Student: The target is 8-oxo-dGTP diphosphatase from Prolixibacteraceae: MIQVTCAIIIHQGKILVAQNNESSDHPFQWEFPGGKIKSGETEEACIVREIAEELNLTVKVVEALTPVEHNYKIKAIRLIPFVCELISGKIKLNDHNAVKWVTIDELDELDLAGADKVLMQLAENRDRLKKYAGKKMH

The starting antibody Fv is: VH: QVQLVQSGAEVKKPGSSVKVSCKASGGSISDYYFSWVRQAPGQGLEWMGGIDPGVEYENYAQKFQGRVTITADESTSTAYMELSSLRSEDTAVYYCARSDPGPWLDDEDVIWGQGTMVTVSS VL: DIQMTQSPSTLSASVGDRVTITCRASQSVGKFLAWYQQKPGKAPKLLIYKASSLASGVPSRFSGSGSGTEFTLTISSLQPDDFATYYCQQGYQIPYTFGGGTKVEIK

A model of the two together, with the target as the first chain:
Amino acid sequence: MIQVTCAIIIHQGKILVAQNNESSDHPFQWEFPGGKIKSGETEEACIVREIAEELNLTVKVVEALTPVEHNYKIKAIRLIPFVCELISGKIKLNDHNAVKWVTIDELDELDLAGADKVLMQLAENRDRLKKYAGKKMH
Amino acid sequence: QVQLVQSGAEVKKPGSSVKVSCKASGGSISDYYFSWVRQAPGQGLEWMGGIDPGVEYENYAQKFQGRVTITADESTSTAYMELSSLRSEDTAVYYCARSDPGPWLDDEDVIWGQGTMVTVSS
Amino acid sequence: DIQMTQSPSTLSASVGDRVTITCRASQSVGKFLAWYQQKPGKAPKLLIYKASSLASGVPSRFSGSGSGTEFTLTISSLQPDDFATYYCQQGYQIPYTFGGGTKVEIK
């Protein structure tokens, strides 16, 4: 079982998703950005590092959501989601084709990677996420 | 109400550049996405690119990659589009539009500038 | 690039008619689709966002439907003010392409 973190980055009541490139395991599908936990690394340190590496953004973890398990054809993963606040940075895409800011409802209209889709089908995750997304803040 | 006011019409020679400005009257631009869309005479609308100034993320239609540069100046609340190596087929009205960040098509309040005519002729 | 194909390119109708304009995407765009109205010499005006949501201040005779690859803009009872060209635009992935436009002419 592979342990993977992901970030649900909130800005102005919207959620950041990233589109995988052609050489990804999930080509052209959309995902919450993140990655595998390194040896000796906490889950929260992992996601902060992964977002800096993949997007050049600094984020702060606000809340952990409920992890999900998903079986792909040749591997099983446990996806560990963190709600994150955008602190600073200028987006630079290193491994993704594009990013998009979406509402919770718009997630249902994207071709999400399998684990990310399962994550958002869990009612407790959607309910907890609603307090951060779905309308403009401030 | 917020308005987008664009710079005036321009006549340019082939091979030169044009820089069109788009000033937002309502203050900060860092919470919004700005698109640039052009329309050649008698033709349809063509998306060129856009910018999210808050995270300095710009994206471009591949057709314009290498010729278009989109920027924003927070201090003047102004977005810019510069198109280089102009050709006669670049003759068009150039519009800016403001929406929420991300898929701007989810915002019921999209605001357009008045348009800027750019004529490229020898 | 996602190609957006509108039909018809030109449409003639009388005041009071029901008018239907279609937009087809070359691949699924989910509900990331907008409809715009443009009058001669003016900037476009947003009518519909997210395929079916009516923009602020737009009369209720305008409606949008569809998802994926097929979308429809309907004017339930055409008014003189509705003489214009209509464009769809997908917002699923860059470049955010427009359809070719539909010119609605009042008989």

Tutor: All structures and binding effects here are computed estimates that would need experimental confirmation.

Student: Numbering sequentially along each chain, with H: for heavy and L: for light, is L:K31L a favourable mutation?

Tutor: No, it is predicted to be highly unfavourable. In CDR-L1, L:Lys31 rests against target Glu109, while the leucine variant cannot be placed reliably on the target. Lysine's positive charge probably suits this acidic neighbour better than a hydrocarbon does.

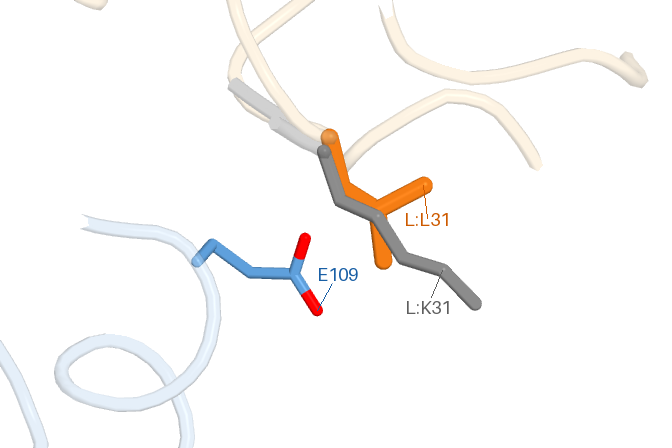
L:K31L beside target Glu109, with the old side chain gray, the new one orange and target residues blue. The close-ups each come from a single predicted structure, whose polar contacts are dashed; some don't hold up in repeat predictions, and the text doesn't count them.

Student: Is H:D106Q an improvement or a regression?

Tutor: A predicted improvement, and it becomes the baseline. In CDR-H3, H:Asp106 forms a salt bridge with target Lys14 but also sits against the negative target Glu106. Neutral glutamine makes no lasting contact, and packing against target Gln12 and Trp101 is lost elsewhere. Relief of charge repulsion may outweigh those losses.

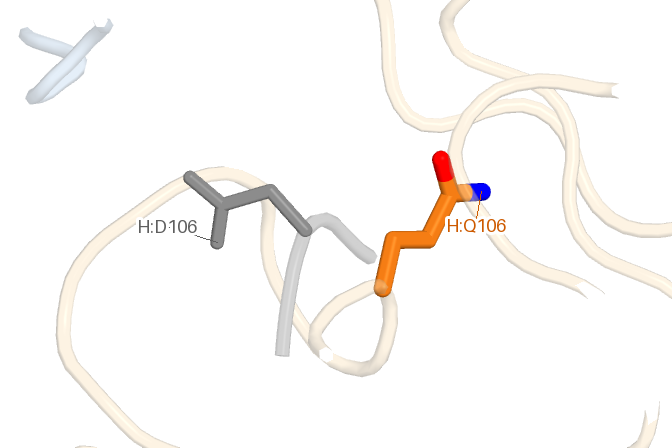
H:D106Q, with the old binder laid onto the new pose and no target residue near enough to draw.

Student: What is H:I29F/H:P101L likely to do to binding?

Tutor: The prediction is a sharp drop. In CDR-H3, H:Pro101 makes a backbone hydrogen bond to target Lys14, whereas leucine only leans against that lysine. H:Tyr57 also loses its hydrogen bond to the backbone of target Val99. Position H:29 in CDR-H1 has no steady contact either way, so I suspect the leucine, though this round cannot separate them.

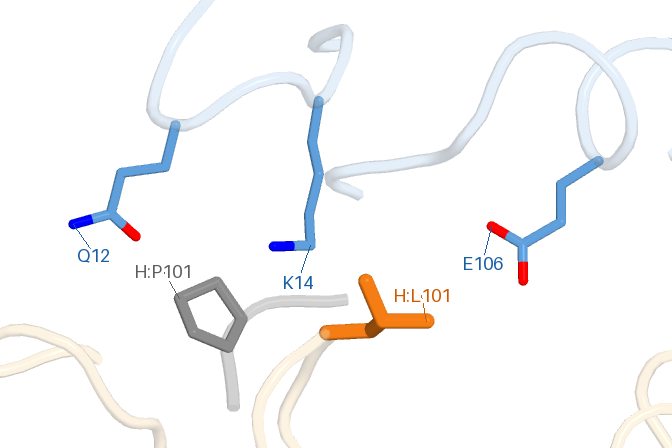
H:P101L with target Gln12, Lys14 and Glu106.

Student: True or false: H:P103L/L:Y92I would outperform the baseline.

Tutor: False, it is expected to underperform badly. H:Pro103 in CDR-H3 lies against target Glu106. L:Tyr92 in CDR-L3 contacts target Trp30 and Leu110, and hydrogen-bonds to target Lys100 through its backbone and Asp111 through its hydroxyl. The variant has no reliable pose. Losing the proline's rigidity, the tyrosine's ring and hydroxyl, or both could explain that.

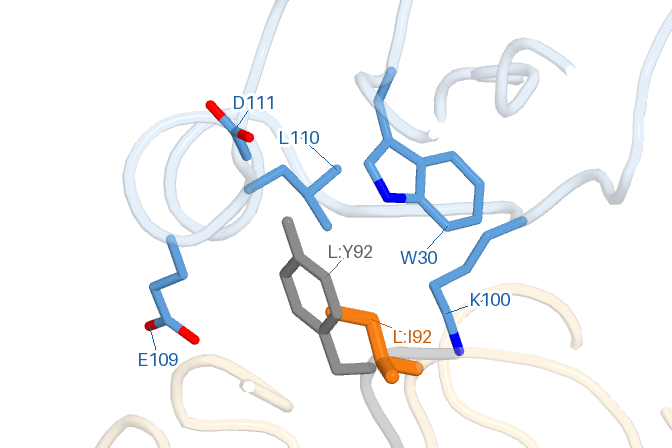
L:Y92I with target Trp30, Lys100, Glu109, Leu110 and Asp111.

Student: Is binding preserved, improved or reduced by H:P101L alone?

Tutor: Greatly reduced, in the prediction. The hydrogen bonds to target Lys14 and Val99 disappear again, and new packing between H:Trp104 and target Lys100 does not compensate. Leucine is therefore enough to do the damage, perhaps because proline's ring holds the loop in shape.

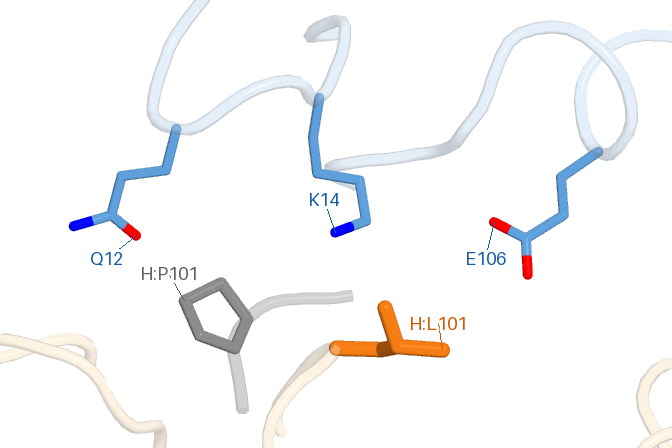
H:P101L alone, with target Gln12, Lys14 and Glu106.

Student: Is the H:Y33R variant a stronger binder?

Tutor: No, it is modelled as much weaker. H:Tyr33 in CDR-H1 only grazes target Trp101, and arginine finds no steady partner. L:Phe32 also loses contact with target Val102. An aromatic ring may fit better here, but these small changes do not explain so large a drop.

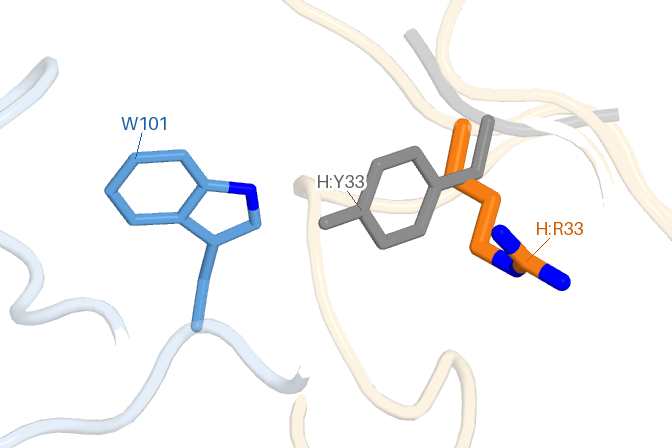
H:Y33R with target Trp101.

Student: Could you say whether H:Q106D/H:V110I is favourable?

Tutor: It is computed to be very unfavourable. Neither CDR-H3 position holds a target contact before or after, so the restored aspartate does not recover its salt bridge. Renewed repulsion is plausible, but the contacts do not show it, and the isoleucine may contribute.

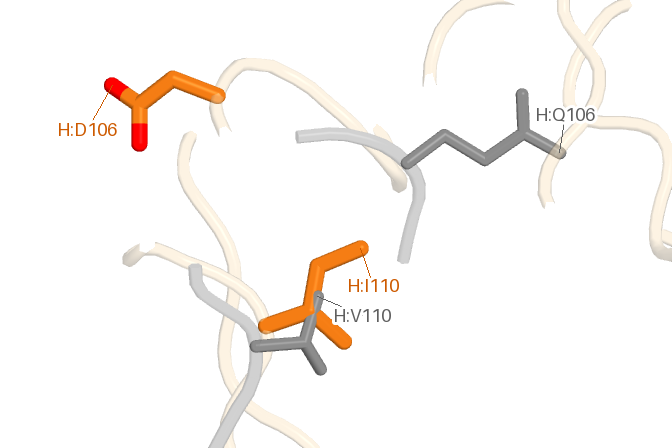
H:Q106D/H:V110I, with the old binder laid onto the new pose and no target residue within drawing range.

Student: Is H:Y33P/H:Y57I an improvement or a regression?

Tutor: A large predicted regression. In CDR-H2, H:Tyr57 covers target Ile91, Leu93 and Val99 and hydrogen-bonds to the Val99 backbone. Isoleucine reaches only Leu93, while proline at H:33 gives up the light contact with target Trp101. The pose shifts, breaking links to target Ile91, Lys90 and Lys14. Isoleucine seems too small for this hydrophobic patch, though proline could also distort CDR-H1.

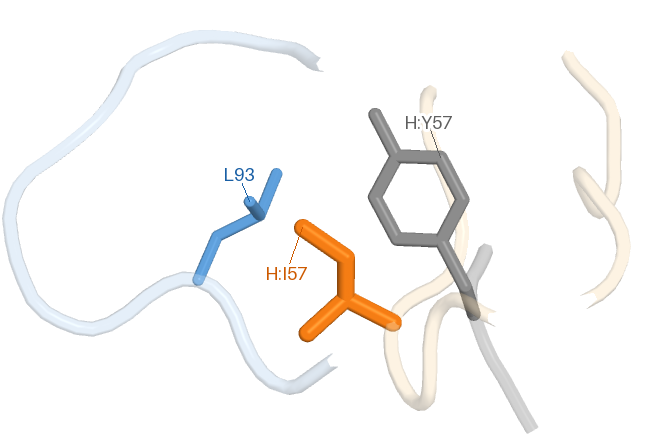
H:Y57I with target Leu93, the old binder laid onto the new pose.

Student: What is H:G102W/L:G30K likely to do?

Tutor: It is expected to diminish binding severely. H:Gly102 in CDR-H3 brushes target Lys14 and Trp101, and L:Gly30 in CDR-L1 brushes target Glu109. No dependable pose emerges with the larger residues. Either site may need glycine's small size or backbone freedom.

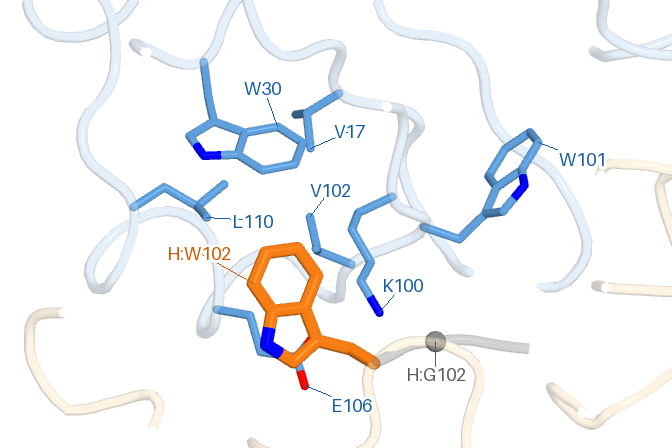
H:G102W with target residues including Trp30, Lys100, Trp101 and Glu106.

Student: True or false: H:D52E/H:D109N would outperform the baseline.

Tutor: True, according to the prediction, and both mutations join H:D106Q in the baseline. In CDR-H2, H:Asp52 hardly reaches target Trp101, while glutamate, one carbon longer, hydrogen-bonds to it. H:Asp31 regains packing against target Gln12 and H:Pro101 against Trp101, though L:Phe32 leaves target Lys100. Position H:109 in CDR-H3 has no steady contact either way. The new bond is a plausible cause, but neither mutation is tested alone.

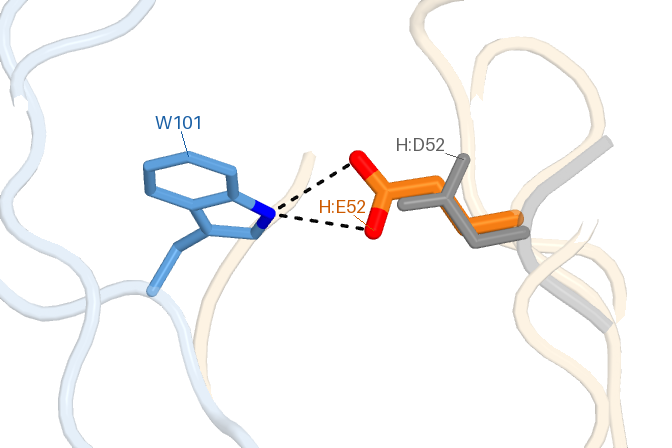
H:D52E with target Trp101.

Student: On this baseline, is binding preserved, improved or reduced by H:I29F/H:P101L?

Tutor: Predicted binding is heavily reduced. H:Phe29 again has no partner, and H:Leu101 trades proline's bond to target Lys14 and packing against target Trp101 for glancing contacts. The binder shifts, and H:Val55 loses its backbone pairing with target Ile91.

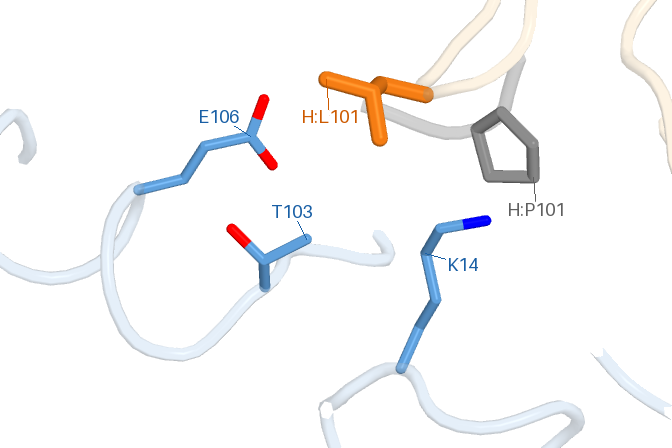
H:P101L with target Lys14, Thr103 and Glu106, the old binder laid onto the new pose.

Student: Is H:P101L/L:Q93N a stronger binder?

Tutor: No, it is predicted to be far weaker. Leucine lies against target Lys14 and Thr103 without proline's hydrogen bond. In CDR-L3, L:Gln93 hydrogen-bonds to target Gln19, which the shorter asparagine only skims. Bonds to target Ile91 and Val99 also go. The asparagine's share of the loss is unclear.

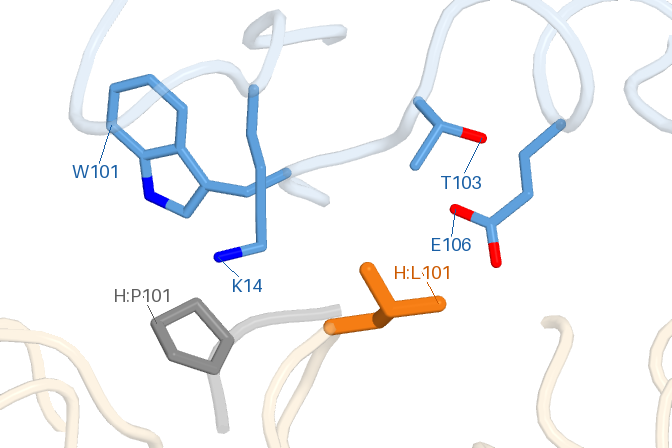
H:P101L with target Lys14, Trp101, Thr103 and Glu106.

Student: Is H:D100L/L:Y92F a favourable change?

Tutor: No, it is modelled as strongly unfavourable. Leucine removes the charge that H:Asp100 in CDR-H3 uses for a salt bridge with target Lys136. Phenylalanine keeps the ring of L:Tyr92 but lacks the hydroxyl that bonds to the backbone of target Asp111. With no trustworthy pose, either loss could be responsible.

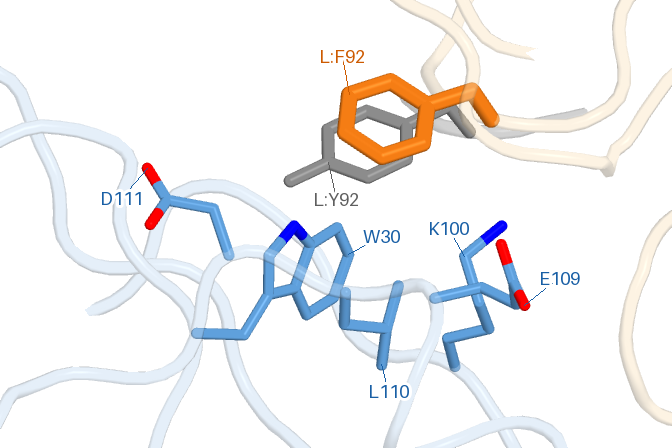
L:Y92F with target Trp30, Lys100, Glu109, Leu110 and Asp111.

Student: Is H:P101L alone an improvement or a regression over this baseline?

Tutor: A major predicted regression. Leucine touches target Lys14 but loses proline's hydrogen bond and its contact with target Trp101, and H:Pro103 comes off target Glu106. The backbone of H:Asp100 now bonds to Lys14 without rescuing the design, which suggests that loop shape matters beyond that one bond.

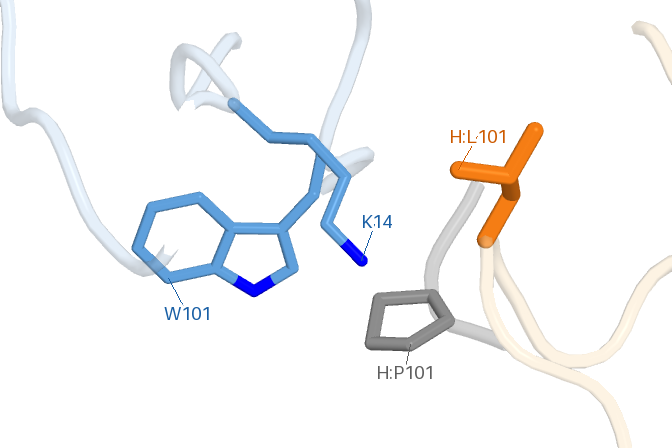
H:P101L with target Lys14 and Trp101.

Student: Which design is best overall?

Tutor: The one carrying H:D52E/H:D106Q/H:D109N, with a confidently modelled interface and far better predicted binding than the start: VH: QVQLVQSGAEVKKPGSSVKVSCKASGGSISDYYFSWVRQAPGQGLEWMGGIEPGVEYENYAQKFQGRVTITADESTSTAYMELSSLRSEDTAVYYCARSDPGPWLQDENVIWGQGTMVTVSS VL: DIQMTQSPSTLSASVGDRVTITCRASQSVGKFLAWYQQKPGKAPKLLIYKASSLASGVPSRFSGSGSGTEFTLTISSLQPDDFATYYCQQGYQIPYTFGGGTKVEIK

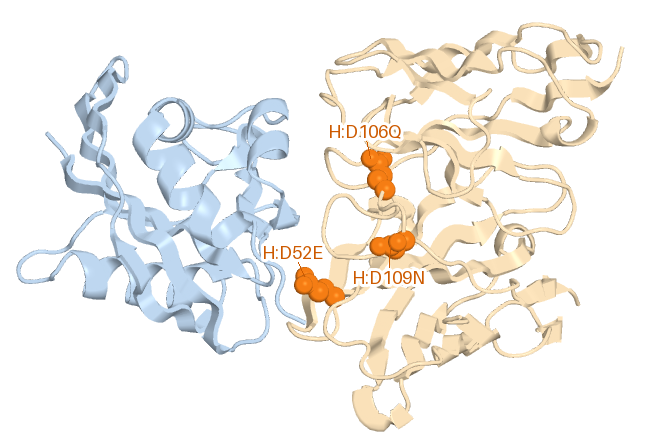
The final complex, with the target pale blue, the binder pale orange and the changed side chains as orange spheres.

Student: What does this target want from a binder?

Tutor: The predictions favour tyrosines at H:57 and L:92, each covering hydrophobic target residues while hydrogen-bonding to the target backbone. They favour surrounding target Trp101 with aromatic H:Tyr33, rigid H:Pro101 and the longer acid H:Glu52. Charges are matched, with H:Glu56 and H:Asp100 facing target Lys90 and Lys136, L:Lys31 beside target Glu109, and neutral glutamine at H:106. The backbone bond from H:Val55 to target Ile91 and the bond from L:Gln93 to target Gln19 add polar anchors.

They disfavour leucine at H:101 or L:31, arginine at H:33, and aspartate at H:106 near target Glu106. Enlarging the glycines at H:102 and L:30 or trimming the tyrosines at H:57 and L:92 also looks risky, though that evidence comes only from paired mutations.